The target is a HIT domain-containing protein from Candidatus Pacearchaeota archaeon.

Target sequence: MVNEECNFCNEAKLKVGDISSYGSTIIYKIGDEKNGWFATLSPKTGGDPGKDFCIQIMPSSHLQHISDIDTNLDLAKNYGLVFAKLSSAINAIMKEEERHNENSEKVVRIGTYGKSKHPEEHFHVKLFPWAGKIGQPYTVDSTFEHNNIHKDQDGTEFIKMQPVKKTMIPESRYSSLVDKFISLLNN

Starting minibinder sequence: RSAYYRAGDIEVALYASRDGRKINVVVDRGGRERIFTIPRHALRLTPAQRAELTPPERDVAQEALDDLR

All structures and effects on binding here are a computer model's estimates, and none has been measured.

Q: How does the starting binder respond to N24Q and D67R?

A: Predicted affinity decreases sharply. In the binder's third strand, Q24 keeps the contact with target F158 and adds a hydrogen bond to H150. In its second helix, however, R67 loses the salt bridge D67 made with target K44, and binder Y5 and E63 both let go of target K165. A positive side chain probably suits this lysine-rich patch poorly. The starting sequence remains the working design.

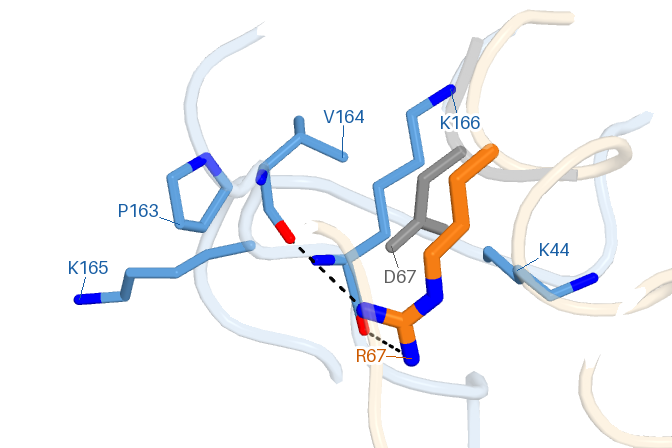
D67R near target K44, V164, K165 and K166, with the old side chain gray, the new one orange and target residues blue. Only one of the repeated predictions is pictured each time, with dashes for its possible hydrogen bonds; the discussion ignores those that don't recur across predictions.

Q: What happens when two binder aspartates become leucines, D19L and D66L?

A: The mutant ranks far worse and is dropped. Loop position 19 only grazes the target either way, and helical position 66 still rests against target Y22. Elsewhere, binder R21 loses its salt bridge to target E120. The leucines remove charge without finding a substantial new hydrophobic contact, which may explain the cost.

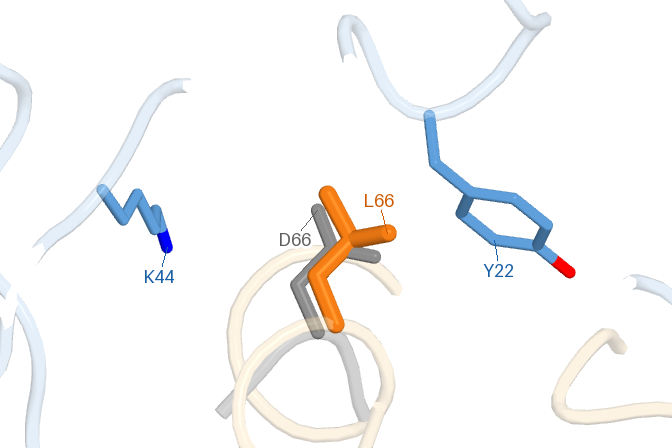
D66L beside target Y22 and K44.

Q: What do L43W, D67E and R69Y do together?

A: This mutant scores far below the working design. Originally, loop residue L43 brushes target N7, D67 pairs with target K44, and the terminal R69 lies against target F8 and Y22 while pairing with E11. The new residues cannot be placed reliably, so their contacts offer no explanation. None is kept.

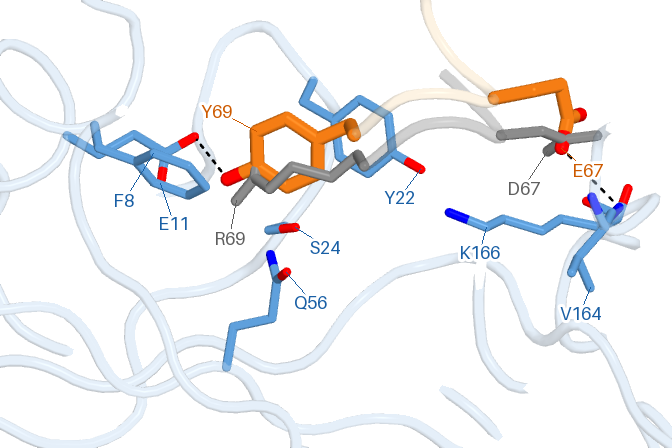
R69Y and D67E with target F8, E11, Y22 and K166.

Q: How does the binder fare with R1N and D66Q?

A: It ranks worse, so both changes are discarded. The first residue has no lasting target contact in either form. Q66 adds a hydrogen bond to the backbone of target Y22 and touches K44, while binder R69 trades a hydrogen bond to target Q56 for one to S24. Losing a negative charge near K44 might matter, but the contacts give no clear reason.

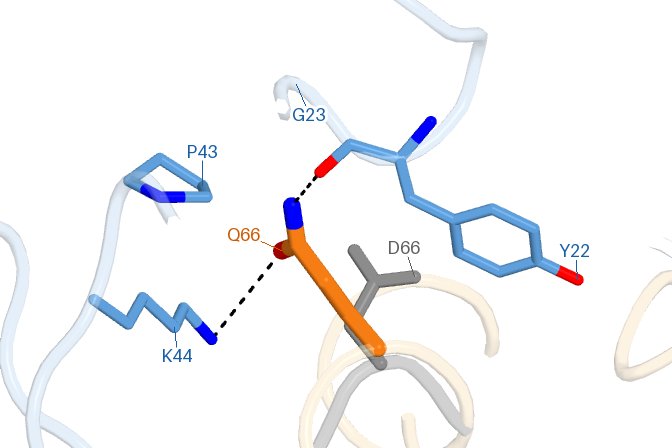
D66Q near target Y22 and K44.

Q: What follows from A16Q and N24L, in the binder's second and third strands?

A: Predicted affinity increases, and this becomes the working design. Q16 preserves the backbone pairing with target I159 and the contact with M161, and its longer side chain reaches F144 and hydrogen-bonds to H118. L24 lies against target H150 as well as F158, which binder T37 now also touches. A polar tip for H118 and hydrophobic cover for F158 are both plausible gains, although their shares cannot be separated.

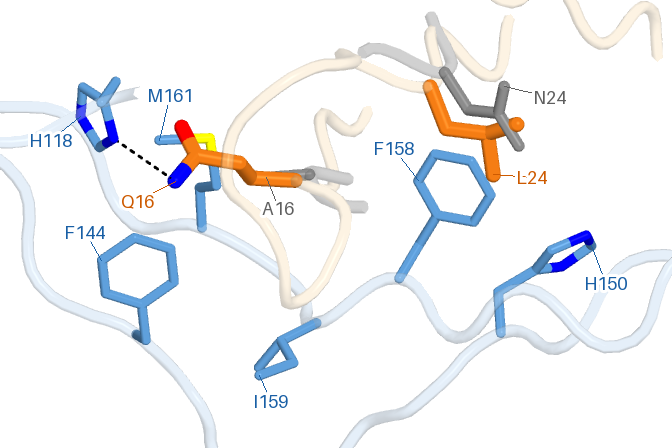
A16Q and N24L among target H118, F144, H150 and F158.

Q: What is the effect of Y15W, L24N and R40W?

A: The modelled interface deteriorates, and the mutant is set aside. In the second strand, W15 keeps the tyrosine's contacts and extends to target N148 and I149. N24 gives up target H150, and binder T37 leaves F158. In a loop, W40 touches target E121 instead of H118. The wider reach of W15 apparently does not make up for the losses.

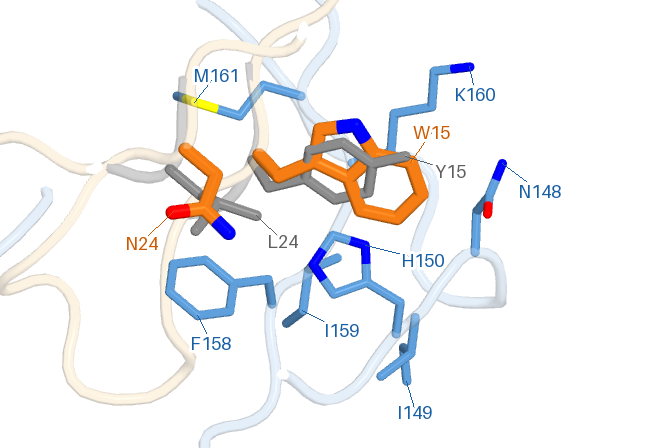
Y15W and L24N with target N148, I149, H150 and F158.

Q: Where do Y4M, R18H and D19W leave the binder?

A: They score below the working design and are not retained. M4, in the first strand, touches target K165 in place of Q162 and P163. Loop residue H18 keeps the backbone hydrogen bond to target E157 but loses the arginine's salt bridge to it and the contact with I159, a likely cost. W19 still only skims target P119.

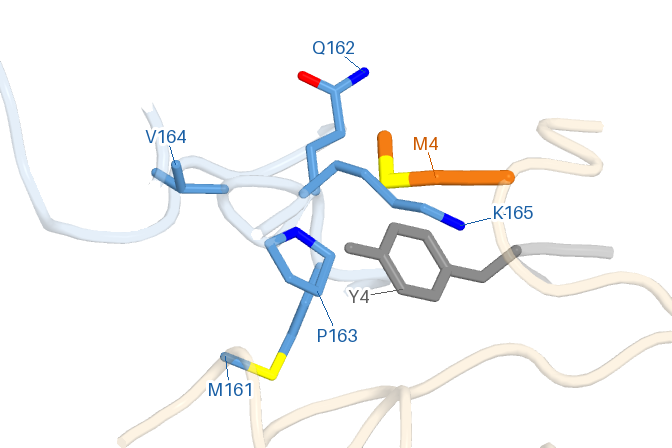
Y4M beside target Q162, P163 and K165.

Q: What comes of Y15L and R21N?

A: Predicted affinity decreases, leaving the working design as it is. L15 still meets target F158, I159 and K160 but no longer reaches H150. Loop residue N21 replaces a salt bridge to target E120 with a hydrogen bond to its backbone. Binder Q16 also loses its bond to target H118. Less coverage and weaker charge pairing could both contribute.

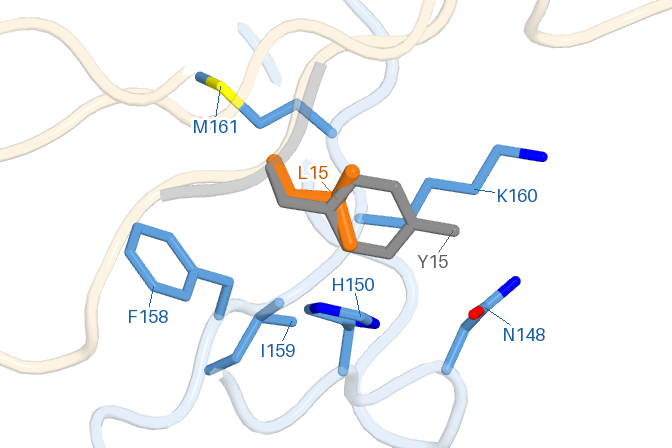
Y15L with target H150, F158, I159 and K160.

Q: How do Y4Q, R21K and L68F compare with the working design?

A: They rank far worse and are dropped. Q4 leaves target Q162 and P163 and hardly reaches K165. K21 remains positive, yet loses the salt bridge to target E120 and the contact with P119. Near the end of the second helix, F68 keeps target M161 and P163 and adds S142. The ring may crowd this spot, though the other two changes could equally account for the fall.

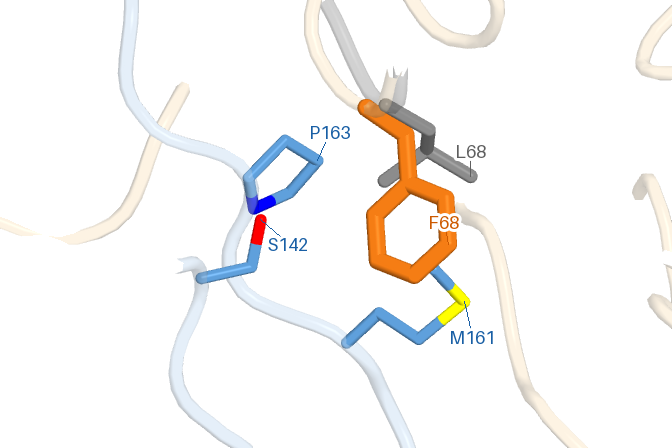
L68F against target S142, M161 and P163.

Q: What happens with H41N and E63Q?

A: The mutant scores below the working design and is not adopted. Loop residue H41 hydrogen-bonds to target N3 and lies against E5, C6 and H62. N41 keeps C6 and the backbone bond to N7 and gains a bond to the E120 backbone, but loses the rest. Helical position 63 stays marginal beside target K44, making the missing histidine ring the likelier cause.

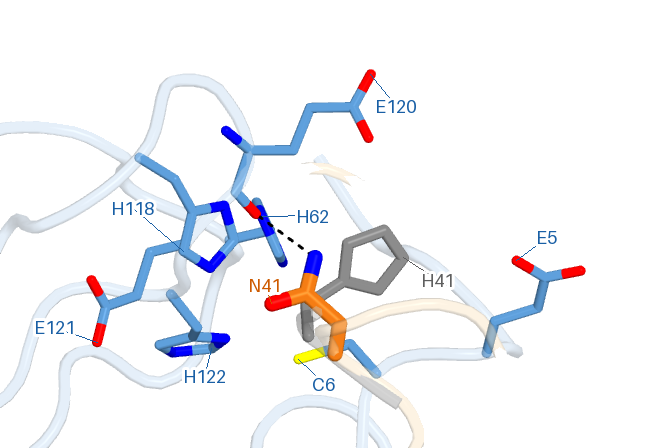
H41N near target E5, C6, H62 and E120.

Q: What do D66E and R69Y do at the binder's C-terminal end?

A: The modelled interface deteriorates, so neither stays. E66 gains a salt bridge to target K44. Y69 keeps target F8 and Y22 and adds N7, but offers E11 only a hydrogen bond where arginine made a salt bridge. That lost charge pair may matter, as may the disappearance of binder Q16's bond to target H118.

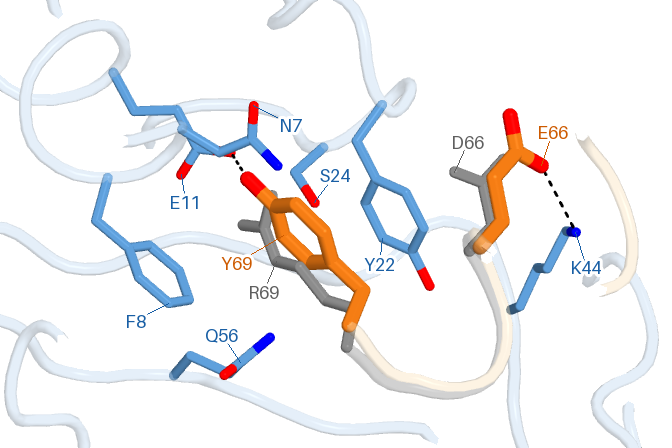
R69Y and D66E with target F8, E11, Y22 and K44.

Q: What is the result of Y15A and L24A?

A: Predicted affinity decreases steeply, and the mutant is discarded. Both alanines still touch target F158, but neither reaches H150, and position 15 also loses I159 and K160. Binder R18, T37 and R40 shed contacts too. The two larger side chains appear to hold this face of the binder's sheet against the target.

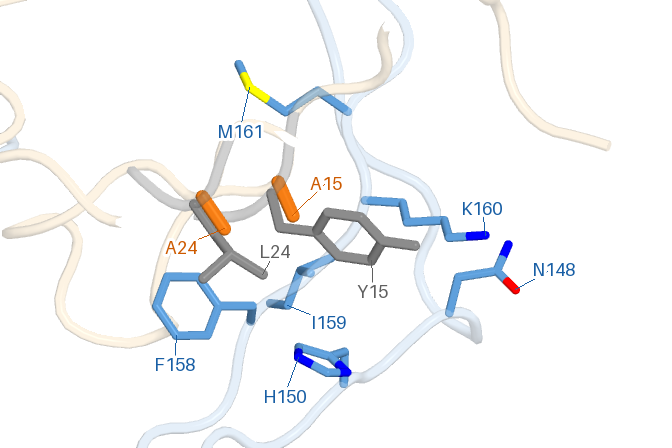
Y15A and L24A facing target H150, F158, I159 and K160.

Q: How does the binder respond to Y4D, K22R and E63I?

A: It ranks better, and all three changes enter the working design. D4 gives up target Q162 and P163 for a salt bridge with K160 and a backbone hydrogen bond to K165, despite the like charge of target E145 nearby. In the third strand, R22 keeps target F158 and adds a hydrogen bond to T156. I63 remains at the fringe near target K44. The new polar links probably help, but no change is tested alone.

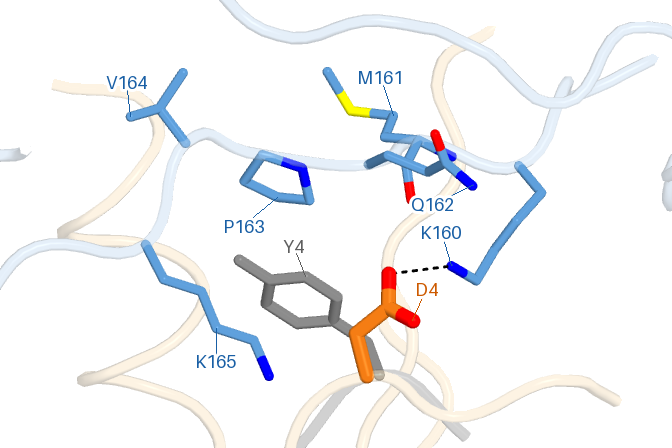
Y4D near target K160, Q162, P163 and K165.

Q: What follows from Q16Y and L24N?

A: The mutant scores far below the working design and goes no further. Y16 keeps target F144, M161 and the backbone pairing with I159, but loses the hydrogen bond to H118. N24 hydrogen-bonds to target H150 instead of resting against it, and binder T37 again leaves F158. Tyrosine may fit poorly at 16, and asparagine may cover the target's rings less well than leucine.

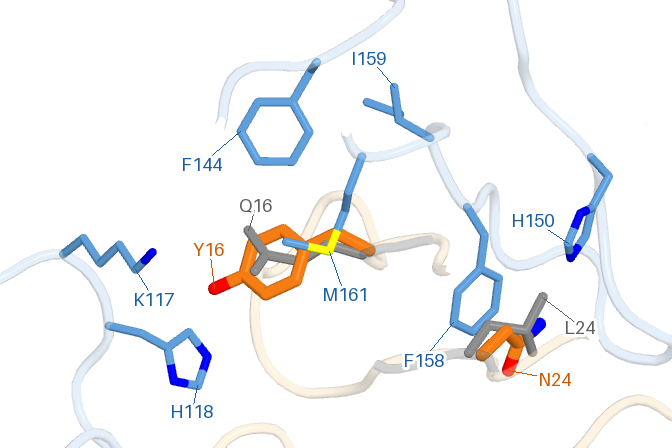
Q16Y and L24N among target H118, F144, H150 and F158.

Q: What about Q16H, R18K and R40F?

A: The modelled interface deteriorates severely, and none is kept. H16 retains the glutamine's contacts, including the hydrogen bond to target H118, and K18 retains the salt bridge to target E157. F40 touches target H118 and E121 but cannot form the salt bridge that R40 makes with E121 in the working design. That loss may contribute, but the contacts hardly explain so large a fall.

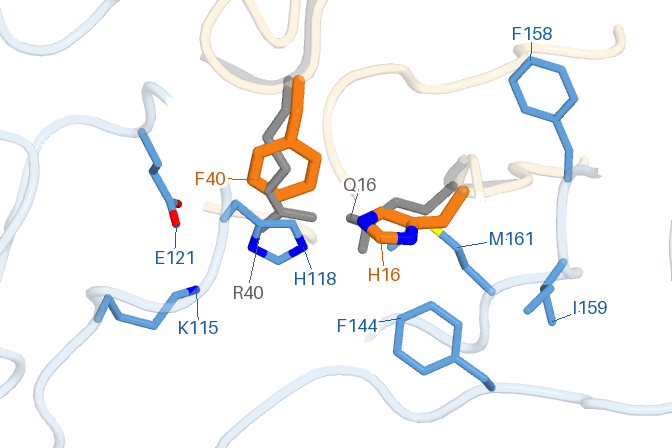
Q16H and R40F with target H118, E121, F144 and M161.

Q: How do the loop changes R18H and A42E fare?

A: They rank worse and are left behind. H18 still touches target E157 and I159 but loses both the salt bridge and the backbone bond to E157. E42 gains a backbone hydrogen bond to target N7 while placing a negative charge beside E5, which binder H41 no longer touches. Both changes plausibly worsen the charge match.

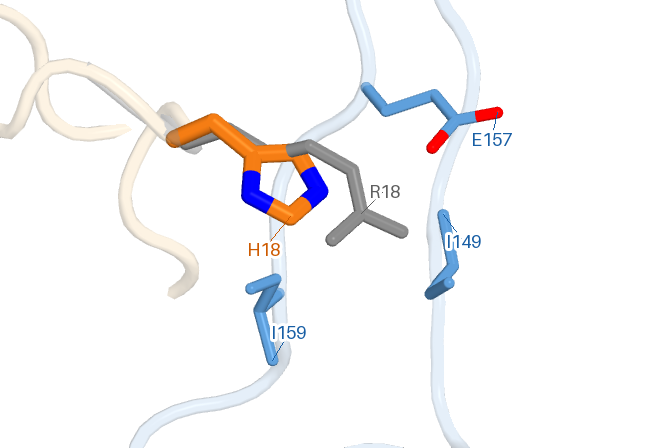
R18H beside target E157 and I159.

Q: What is the effect of D4A, D66Q and R69K?

A: Predicted affinity decreases, and the working design stands. A4 has no stable target contact, forfeiting the links to K160 and K165. Q66 still rests on target Y22, and K69 preserves the contacts with target F8 and Y22 and the salt bridge to E11. Position 4 is the clearest suspect, although D66Q also appeared in an earlier lower-scoring mutant.

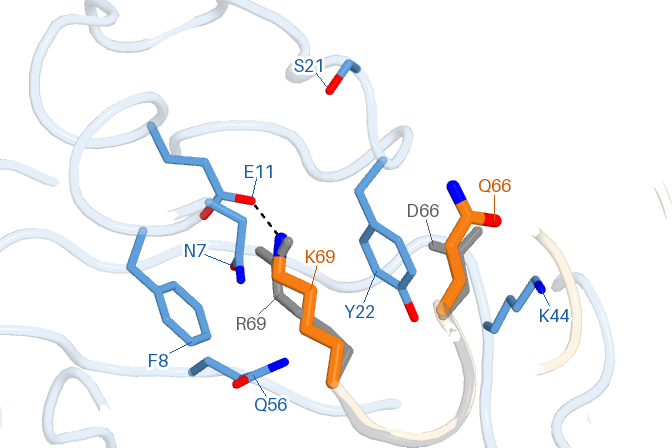
R69K and D66Q with target F8, E11, Y22 and K44.

Q: What happens with R18H, R40L and R69W?

A: This mutant scores below the working design and is not kept. The three arginines formed salt bridges with target E157, E121 and E11, respectively, and all are lost. H18 keeps just its backbone bond, L40 touches target H118 and E121, and W69 spreads over target N7, F8, E11 and Y22, hydrogen-bonding to E11. The extra ring surface apparently cannot replace the charge pairs.

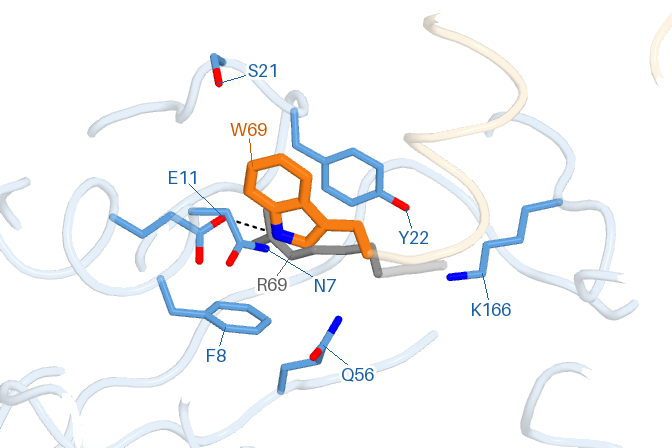
R69W among target N7, F8, E11 and Y22.

The best design overall carries Y4D, A16Q, K22R, N24L and E63I. It ranks far better than the start, and its interface is predicted with confidence.

Final sequence: RSADYRAGDIEVALYQSRDGRRILVVVDRGGRERIFTIPRHALRLTPAQRAELTPPERDVAQIALDDLR

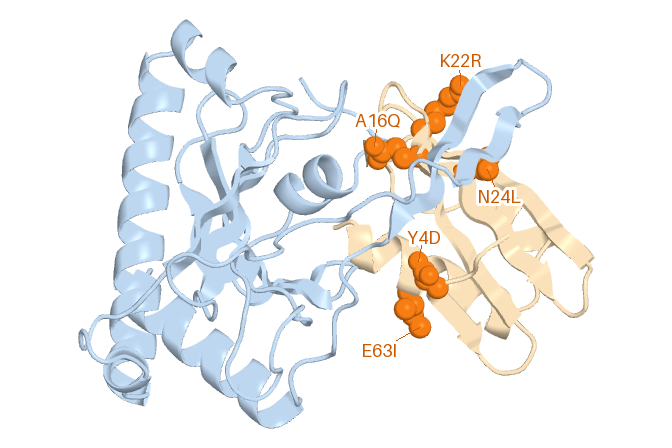
The final complex, with the target pale blue, the binder pale orange and side chains that differ from the start as orange spheres.

Every mutant combines changes, so preferences at single positions are inferences. The predictions favor a binder strand whose backbone, at positions 14, 16 and 18, pairs with target M161, I159 and E157. Around it, they favor tyrosine at 15 and leucine at 24 to cover target H150 and F158, and glutamine at 16 to reach F144 and H118. Binder H41 holds the target's N-terminal region, and L68 sits against target M161 and P163.

Around this core, the predictions favor matched charges: arginines at binder positions 18, 21, 40 and 69 for target E157, E120, E121 and E11, and aspartates at 4 and 67 near the target's lysines. Arginine at 22 adds a bond to target T156, and aspartate at 66 rests on target Y22.

They argue against shrinking 15 and 24, putting a ring at 16, trading the salt-bridging arginines for uncharged residues, or placing like charges together at 42 or 67. Added bulk or an extra hydrogen bond does not by itself signal better predicted binding.